# Designing a minibinder against UreG

The site considered here on the urease accessory protein UreG from Dactylosporangium poses a problem of mixed chemistry. Acidic and basic side chains lie beside nonpolar ones and stretches of exposed backbone. A binder has to cover the oily surface while finding partners for the charges and polar groups it buries. All structures and binding effects described here were computed, and none were measured.

Target sequence: MKTICRIGVGGPVGSGKTALIEELVPRLVQRHLKVLVVTGDAVSTEDADHVRRALKGILAEDRIAGVPAAVRRDAVEDLESRFPDTDVVLIENGAADFVVHVIDVAAGDRIPRKNGPGISRSDILVVNKTDLAPYVDADLGVMAADAAVQRGGKPVVFTNCRTGFGIPELTERILEGALFDVGVRV

Starting design, a 65-residue minibinder: DEDVERLIRRMLFFLSRRGIDPDKVKDMEVEIIEVEENGFRIIKLKLYIDGKLLFKPKIITKIER

Computed backbone of the complex, before any changes:
Amino acid sequence: MKTICRIGVGGPVGSGKTALIEELVPRLVQRHLKVLVVTGDAVSTEDADHVRRALKGILAEDRIAGVPAAVRRDAVEDLESRFPDTDVVLIENGAADFVVHVIDVAAGDRIPRKNGPGISRSDILVVNKTDLAPYVDADLGVMAADAAVQRGGKPVVFTNCRTGFGIPELTERILEGALFDVGVRV
Amino acid sequence: DEDVERLIRRMLFFLSRRGIDPDKVKDMEVEIIEVEENGFRIIKLKLYIDGKLLFKPKIITKIER
């Protein structure tokens, strides 16, 4: 019986969750993982359609599903039963076994100090849009230190989804932390 | 407990990736430990096969209030 790893990607609207998924999937597929993507959007499938276009030639369209609300566990289970060979399910805005929380630099360097459960409870915190740091006068070192106080040593990764900066590190941390033994050869 | 369920699923995924059937392993031990440290709740799972620690995932949650 095969166990499927459910990885959640959450965070405020506009933080780059969908773009992050679009950057992660090629790297997971390159690692020979069979991937399913599930997006939740209140009234449409626009996020799913965007992902399908972005991943054309990389991930089959039938492995990408959009649901009209927050992605519930039973909806994920139903989709998993249709694709039992799946290794990993990436869930945008839904419950998961391993949680990636995405914020962006444009919100300012005080956000990790103030934010609640997403900052403190997630397994990985992603600070996206790092190219904006000079324009919003954000100190990434301060953000990292403040996040560490809230997180008890759990990882913080800085990314820029337009350039791919930080995505290799994020991929490795997801693989290591979400039950994969990546790069270990004894 | 939801966090315990998550840790167990992480362990099962770890085993599945390595082709290890937990029902066929003779000397498999699983230990689940919960501690509170410096305002954090830490739940640890330790997986031993043949006396060797293979996998030690944990969940760390900040204690509110």

The starting design met UreG with its first helix and two strands. From the helix, Arg6 and Arg10 formed salt bridges with target Asp123, and Arg9 formed one with target Asp97. Binder Phe13 lay against target Thr3, Ile4, Cys5, Leu179 and Phe180. On the strands, Phe40, Ile60 and Lys62 addressed the target segment from Gln150 to Lys154. Each round mutated the running best, which began as this design.

## Round 1: R9M+F40S+I60V

R9M+F40S+I60V scored below the running best and was set aside. Binder Arg9 had paired with target Asp97 and hydrogen-bonded to the backbone of Ile4, despite lying near the like charge of the target's own Arg6. Binder Phe40 had covered target Gln150, Arg151 and Gly152, while Ile60 rested on Lys154 and made a backbone hydrogen bond to it.

The variant could not be placed reliably. Methionine cannot form a salt bridge, and serine and valine offer less surface than the residues they replaced, so any of the mutations could have contributed.

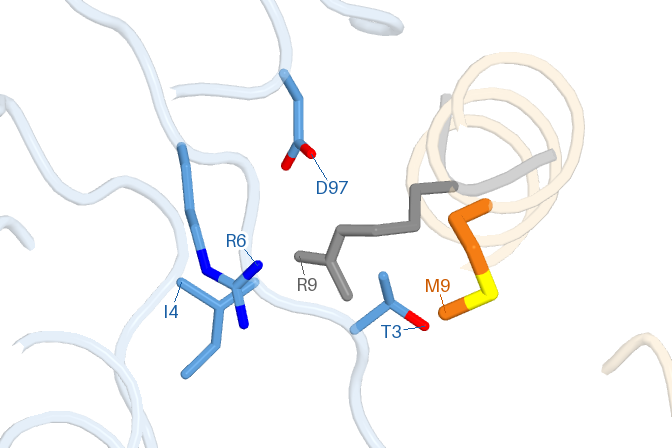
R9M, with the variant laid onto the earlier pose near target Thr3, Ile4, Arg6 and Asp97; in the close-ups the old side chain is gray, the new one orange and target residues blue. Here and below, any dashes link polar atoms that lie close in one sampled model; the discussion ignores those that don't recur across predictions.

## Round 2: R18N+E37K

With R18N+E37K, predicted binding was essentially unchanged, and neither mutation was kept. Binder Arg18, on the helix, had only grazed target Phe180, and the shorter asparagine made no lasting contact. Position 37, on the first strand, did not engage UreG with either charge, which probably explains why the reversal was tolerated.

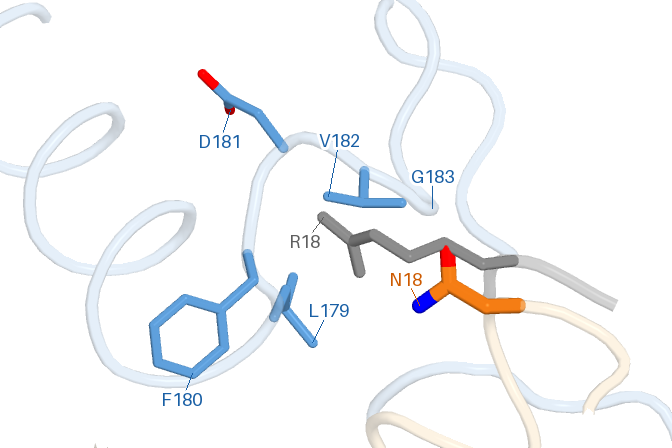
R18N beside target Leu179, Phe180, Asp181, Val182 and Gly183.

## Round 3: L12E

L12E scored about level with the running best and was not retained. Leu12 on the binder helix had rested against target Thr3, which glutamate merely brushed. Trading a nonpolar side chain for a charge at no clear cost suggests that this contact was peripheral.

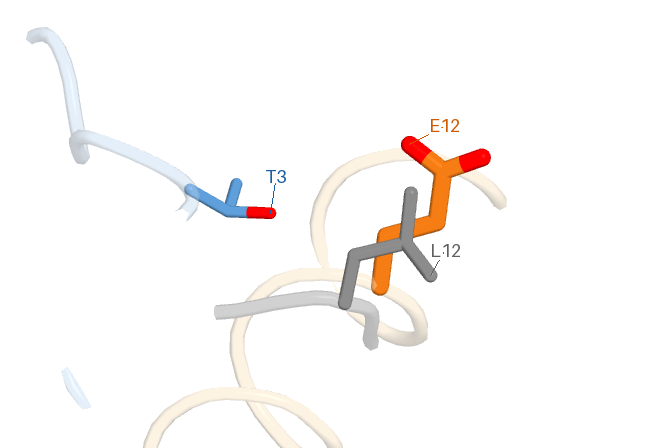
L12E next to target Thr3.

## Round 4: F14V

F14V was predicted to diminish binding, so the running best stood. Phe14, on the binder helix, had no persistent contact with UreG, yet the valine variant had no dependable pose. The contacts do not explain the loss in this background.

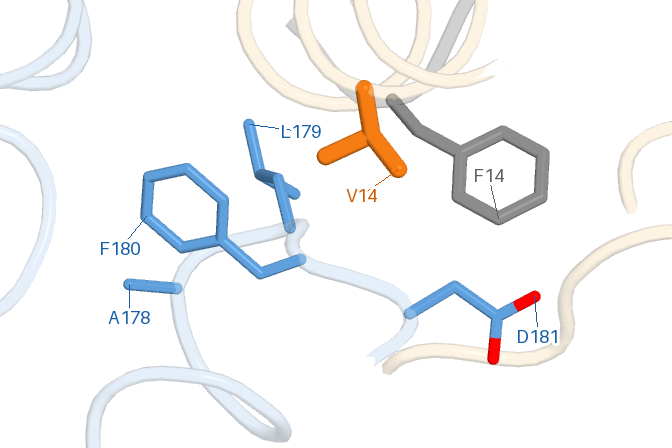
F14V, with the variant laid onto the earlier pose near target Ala178, Leu179, Phe180 and Asp181.

## Round 5: R6I+R17K

R6I+R17K left predicted binding about where it was, and the pair was dropped. Binder Arg6 gave up its salt bridge with target Asp123 and its hydrogen bond to the Asp97 backbone, while isoleucine settled against Asp97. Further along the helix, Arg17 had lightly touched target Leu33, and lysine instead just reached Asp87.

The salt bridge from position 6 therefore seemed dispensable, perhaps because binder Arg10 was still available to pair with the same aspartate.

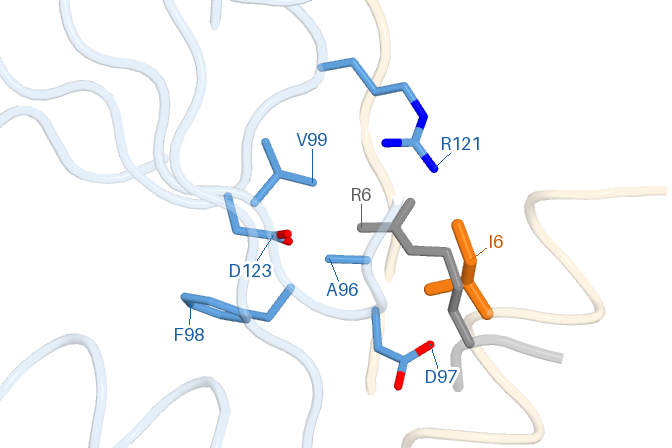
R6I among target Ala96, Asp97, Phe98, Val99, Arg121 and Asp123.

## Round 6: L12I+F40Y

The L12I+F40Y variant was inferior by the score and was discarded. Binder Leu12 had contacted target Thr3, and Phe40 had lain across Gln150 to Gly152. No trustworthy pose emerged for the variant. Isoleucine's branching is less suited to a helix, and tyrosine adds a hydroxyl that needs room and a partner. Either could have mattered, and the round did not separate them.

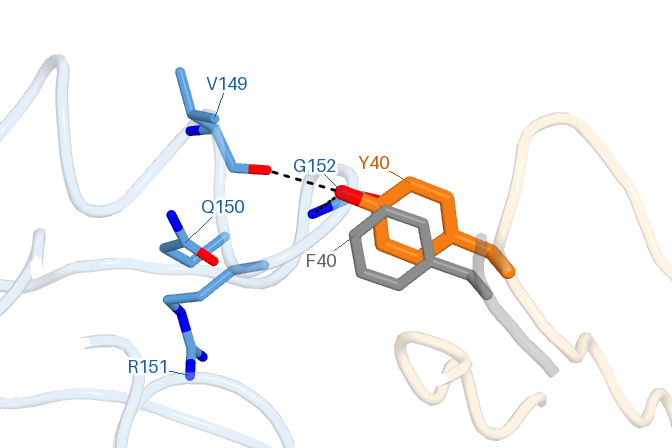
F40Y near target Val149, Gln150, Arg151 and Gly152.

## Round 7: R18N

On its own, R18N made no clear difference to predicted binding and was not adopted. Where binder Arg18 had skimmed target Phe180, asparagine now lay against Val184 and hydrogen-bonded to its backbone, a natural role for a side-chain amide. Binder Arg9 meanwhile lost its hydrogen bond to target Ile4, so gain and loss may have cancelled.

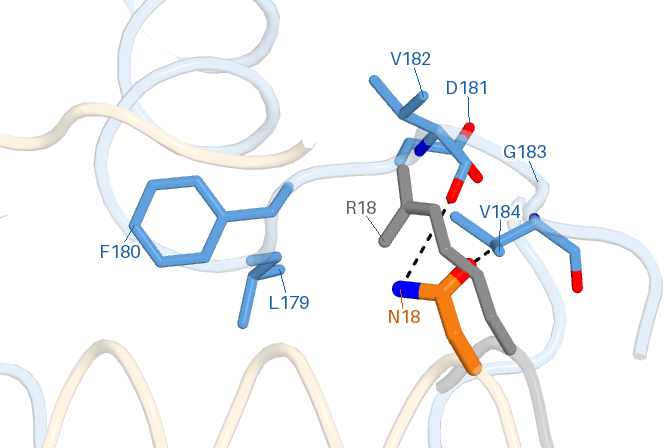
R18N alongside the target stretch from Leu179 to Val184.

## Round 8: L54I

L54I scored roughly the same as the running best, which stayed in place. Leu54, on the binder's third strand, had no steady partner on UreG. The variant's pose was uncertain, so the tie is only weak evidence that this position tolerates a change of shape.

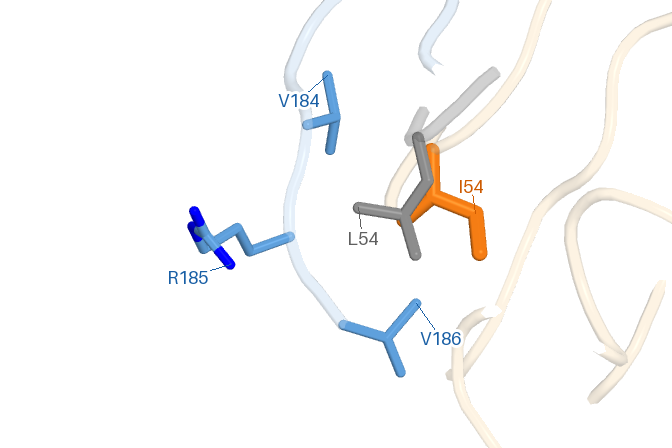
L54I near target Val184, Arg185 and Val186.

## Round 9: L12E+R18N+P57N

L12E+R18N+P57N was predicted to boost binding and became the running best. Binder Glu12 only brushed target Thr3, Asn18 held no steady contact, and Arg9 again lost its hydrogen bond to target Ile4. On the third strand, Pro57 had not engaged the target, whereas asparagine lightly touched Gly177 and Phe180.

Replacing proline restores a backbone NH and may have let the strand settle differently. L12E and R18N had each been neutral alone, but P57N was never tested singly, so the gain belongs to the combination. These faint contacts do little to explain it.

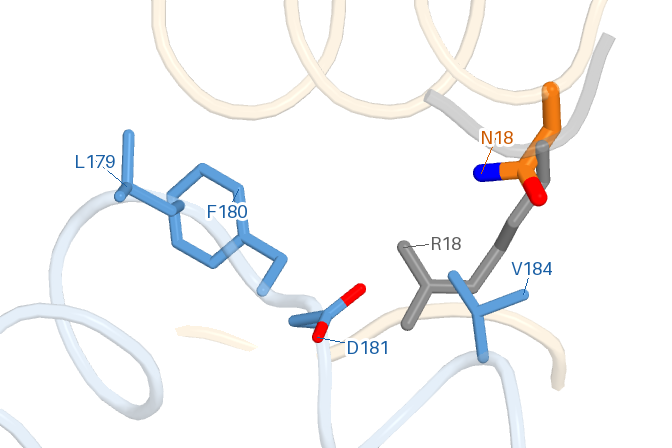
R18N near target Leu179, Phe180, Asp181 and Val184.

## Round 10: F13E

Predicted binding was sharply reduced by F13E, which was rejected. Binder Phe13 had bridged the target's two ends, contacting Thr3, Ile4 and Cys5 as well as Leu179 and Phe180. With glutamate, no credible complex was predicted. The likely cause is that a charge, costly to strip of water, replaced a ring in largely nonpolar surroundings.

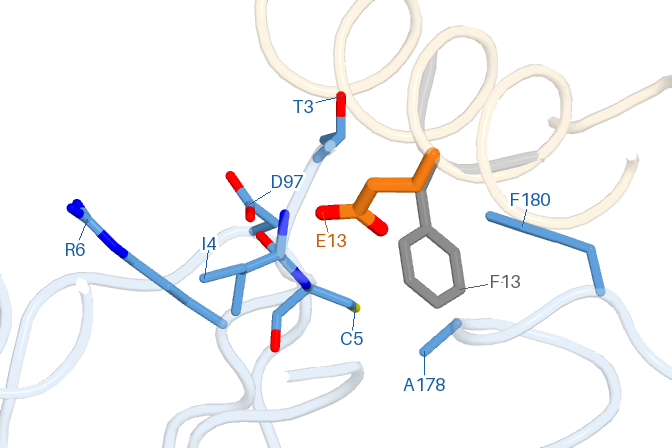
F13E, with the variant laid onto the earlier pose among target Thr3, Ile4, Cys5, Arg6, Asp97, Ala178 and Phe180.

## Round 11: R17E

R17E scored far below the running best and went no further. In this background, binder Arg17 formed salt bridges with target Asp87 and Asp181. The glutamate variant had no reliable placement, probably because it turned attraction to those carboxylates into repulsion. That fits round 5, where a variant keeping the positive charge as lysine was tolerated.

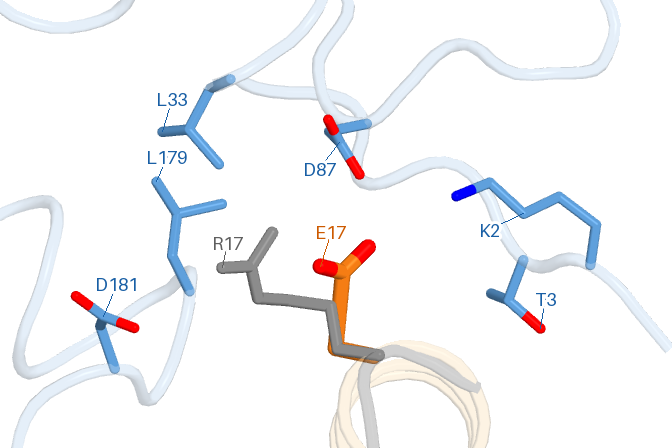
R17E, with the variant laid onto the earlier pose near target Lys2, Thr3, Leu33, Asp87, Leu179 and Asp181.

## Round 12: S16I

S16I was predicted to diminish binding and was not carried forward. Ser16, on the binder helix, had hydrogen-bonded to the backbone of target Thr3. The variant's position on UreG was unresolved, but isoleucine has no hydroxyl and is bulkier, so it may have both removed that bond and crowded a close approach.

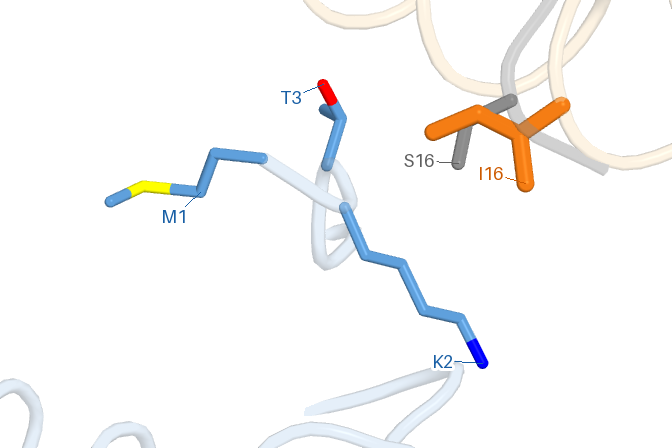
S16I beside target Met1, Lys2 and Thr3.

## Round 13: I60K

I60K was superior by the score and took over as the running best. On the binder's third strand, position 60 kept its backbone hydrogen bond to target Lys154. Isoleucine had leaned on that lysine, whereas the new side chain lay against Gly152 and hydrogen-bonded to its backbone. Lysine's long, flexible chain and terminal amine suit an exposed carbonyl, which plausibly accounts for the gain.

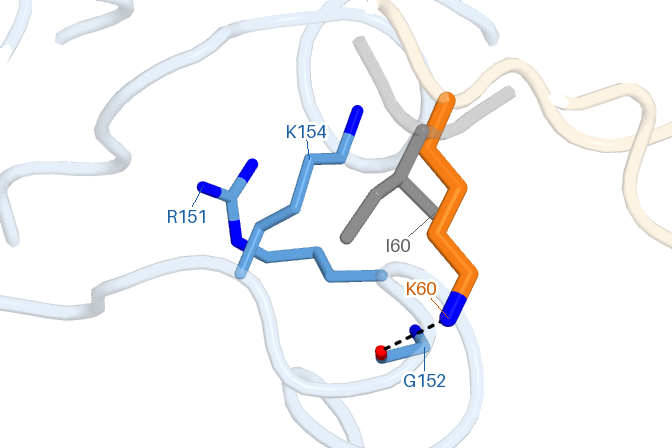
I60K near target Arg151, Gly152 and Lys154.

## Round 14: R10M+E12Y

With R10M+E12Y, predicted binding was greatly reduced, and both mutations were abandoned. Binder Arg10 had paired with target Asp123, hydrogen-bonded to the Asp97 backbone and rested on Phe180, while Glu12 scarcely met Thr3. The variant yielded no convincing pose. Loss of the arginine's polar contacts is the more obvious suspect, but a clash from the large tyrosine cannot be excluded.

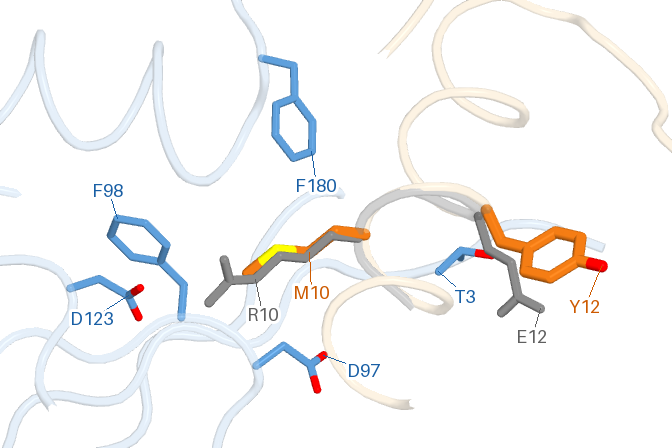
R10M and E12Y, with the variant laid onto the earlier pose near target Thr3, Asp97, Phe98, Asp123 and Phe180.

## Round 15: F14V+V35T

F14V+V35T scored far above the running best and replaced it. Binder Phe14 had by now come to rest on target Phe180, and valine instead nestled against Leu179 and Val182. Position 35, on the first strand, had no steady target contact before or after.

Neighboring contacts shifted too. Binder Arg17 lost its salt bridge with target Asp181 but gained packing on Phe180 and a hydrogen bond to its backbone, and Asn18 bonded to the backbone of Val182. Binder Arg10 left target Phe180, and Phe13 left Leu179.

The smaller side chain may have let the target's C-terminal tail lie differently along the helix. Since F14V alone scored below the starting design, any benefit apparently depended on the intervening mutations or on V35T.

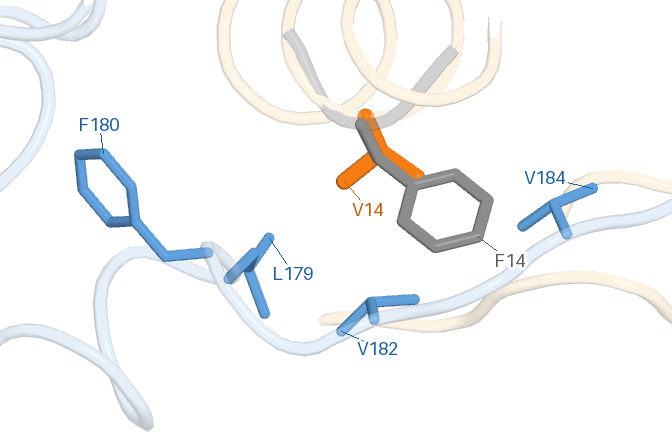
F14V among target Leu179, Phe180, Val182 and Val184.

## The final design

The best design overall carried L12E+F14V+R18N+V35T+P57N+I60K. It scored far above the start, and its interface was predicted with confidence.

Final sequence: DEDVERLIRRMEFVLSRNGIDPDKVKDMEVEIIETEENGFRIIKLKLYIDGKLLFKNKIKTKIER

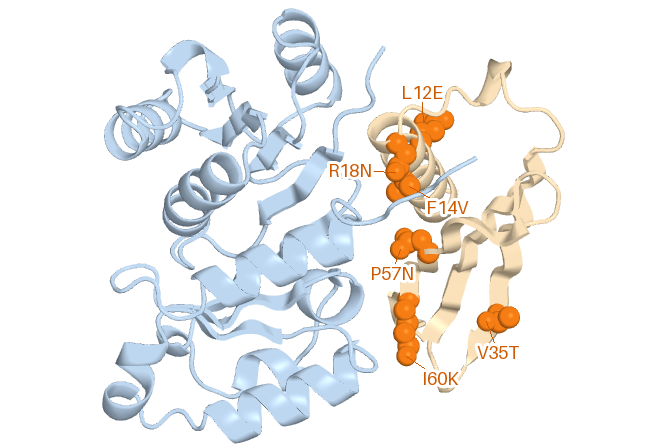
The final complex, with the target pale blue, the binder pale orange and the side chains that differ from the start as orange spheres.

## What the predictions favor at this site

The clearest preferences lay on the binder helix: a large nonpolar residue at position 13 against target Thr3, Cys5 and Phe180, a small hydrogen-bonding residue at 16 beside Thr3, and a positive charge at 17 facing Asp87. Glutamate at 13 or 17 and isoleucine at 16 are best avoided. Binder Arg9 and Arg10, paired with target Asp97 and Asp123, look worth keeping, although they were changed only alongside other mutations. Position 6 appeared more forgiving, and position 12 accepted leucine or glutamate.

On the strands, the predictions favored lysine at 60, reaching the backbone of target Gly152. Binder Phe40 is the cautious choice over Gln150 to Gly152, since both variants that replaced it scored lower, though neither isolated it. Binder Lys62, hydrogen-bonded to target Gln150, was never tested.

The target's tail appeared to suit nonpolar cover combined with backbone hydrogen bonds. In the final model, binder Val14, Phe55 and Asn57 met Leu179, and Ile20, Ile49 and Leu54 covered the area around Val184 and Val186. Binder Asn18 bonded to the backbone of target Val182 and Val184. The predictions favored Val14 and Asn18 only in combination with other mutations, so neither should be assumed to help in a different background.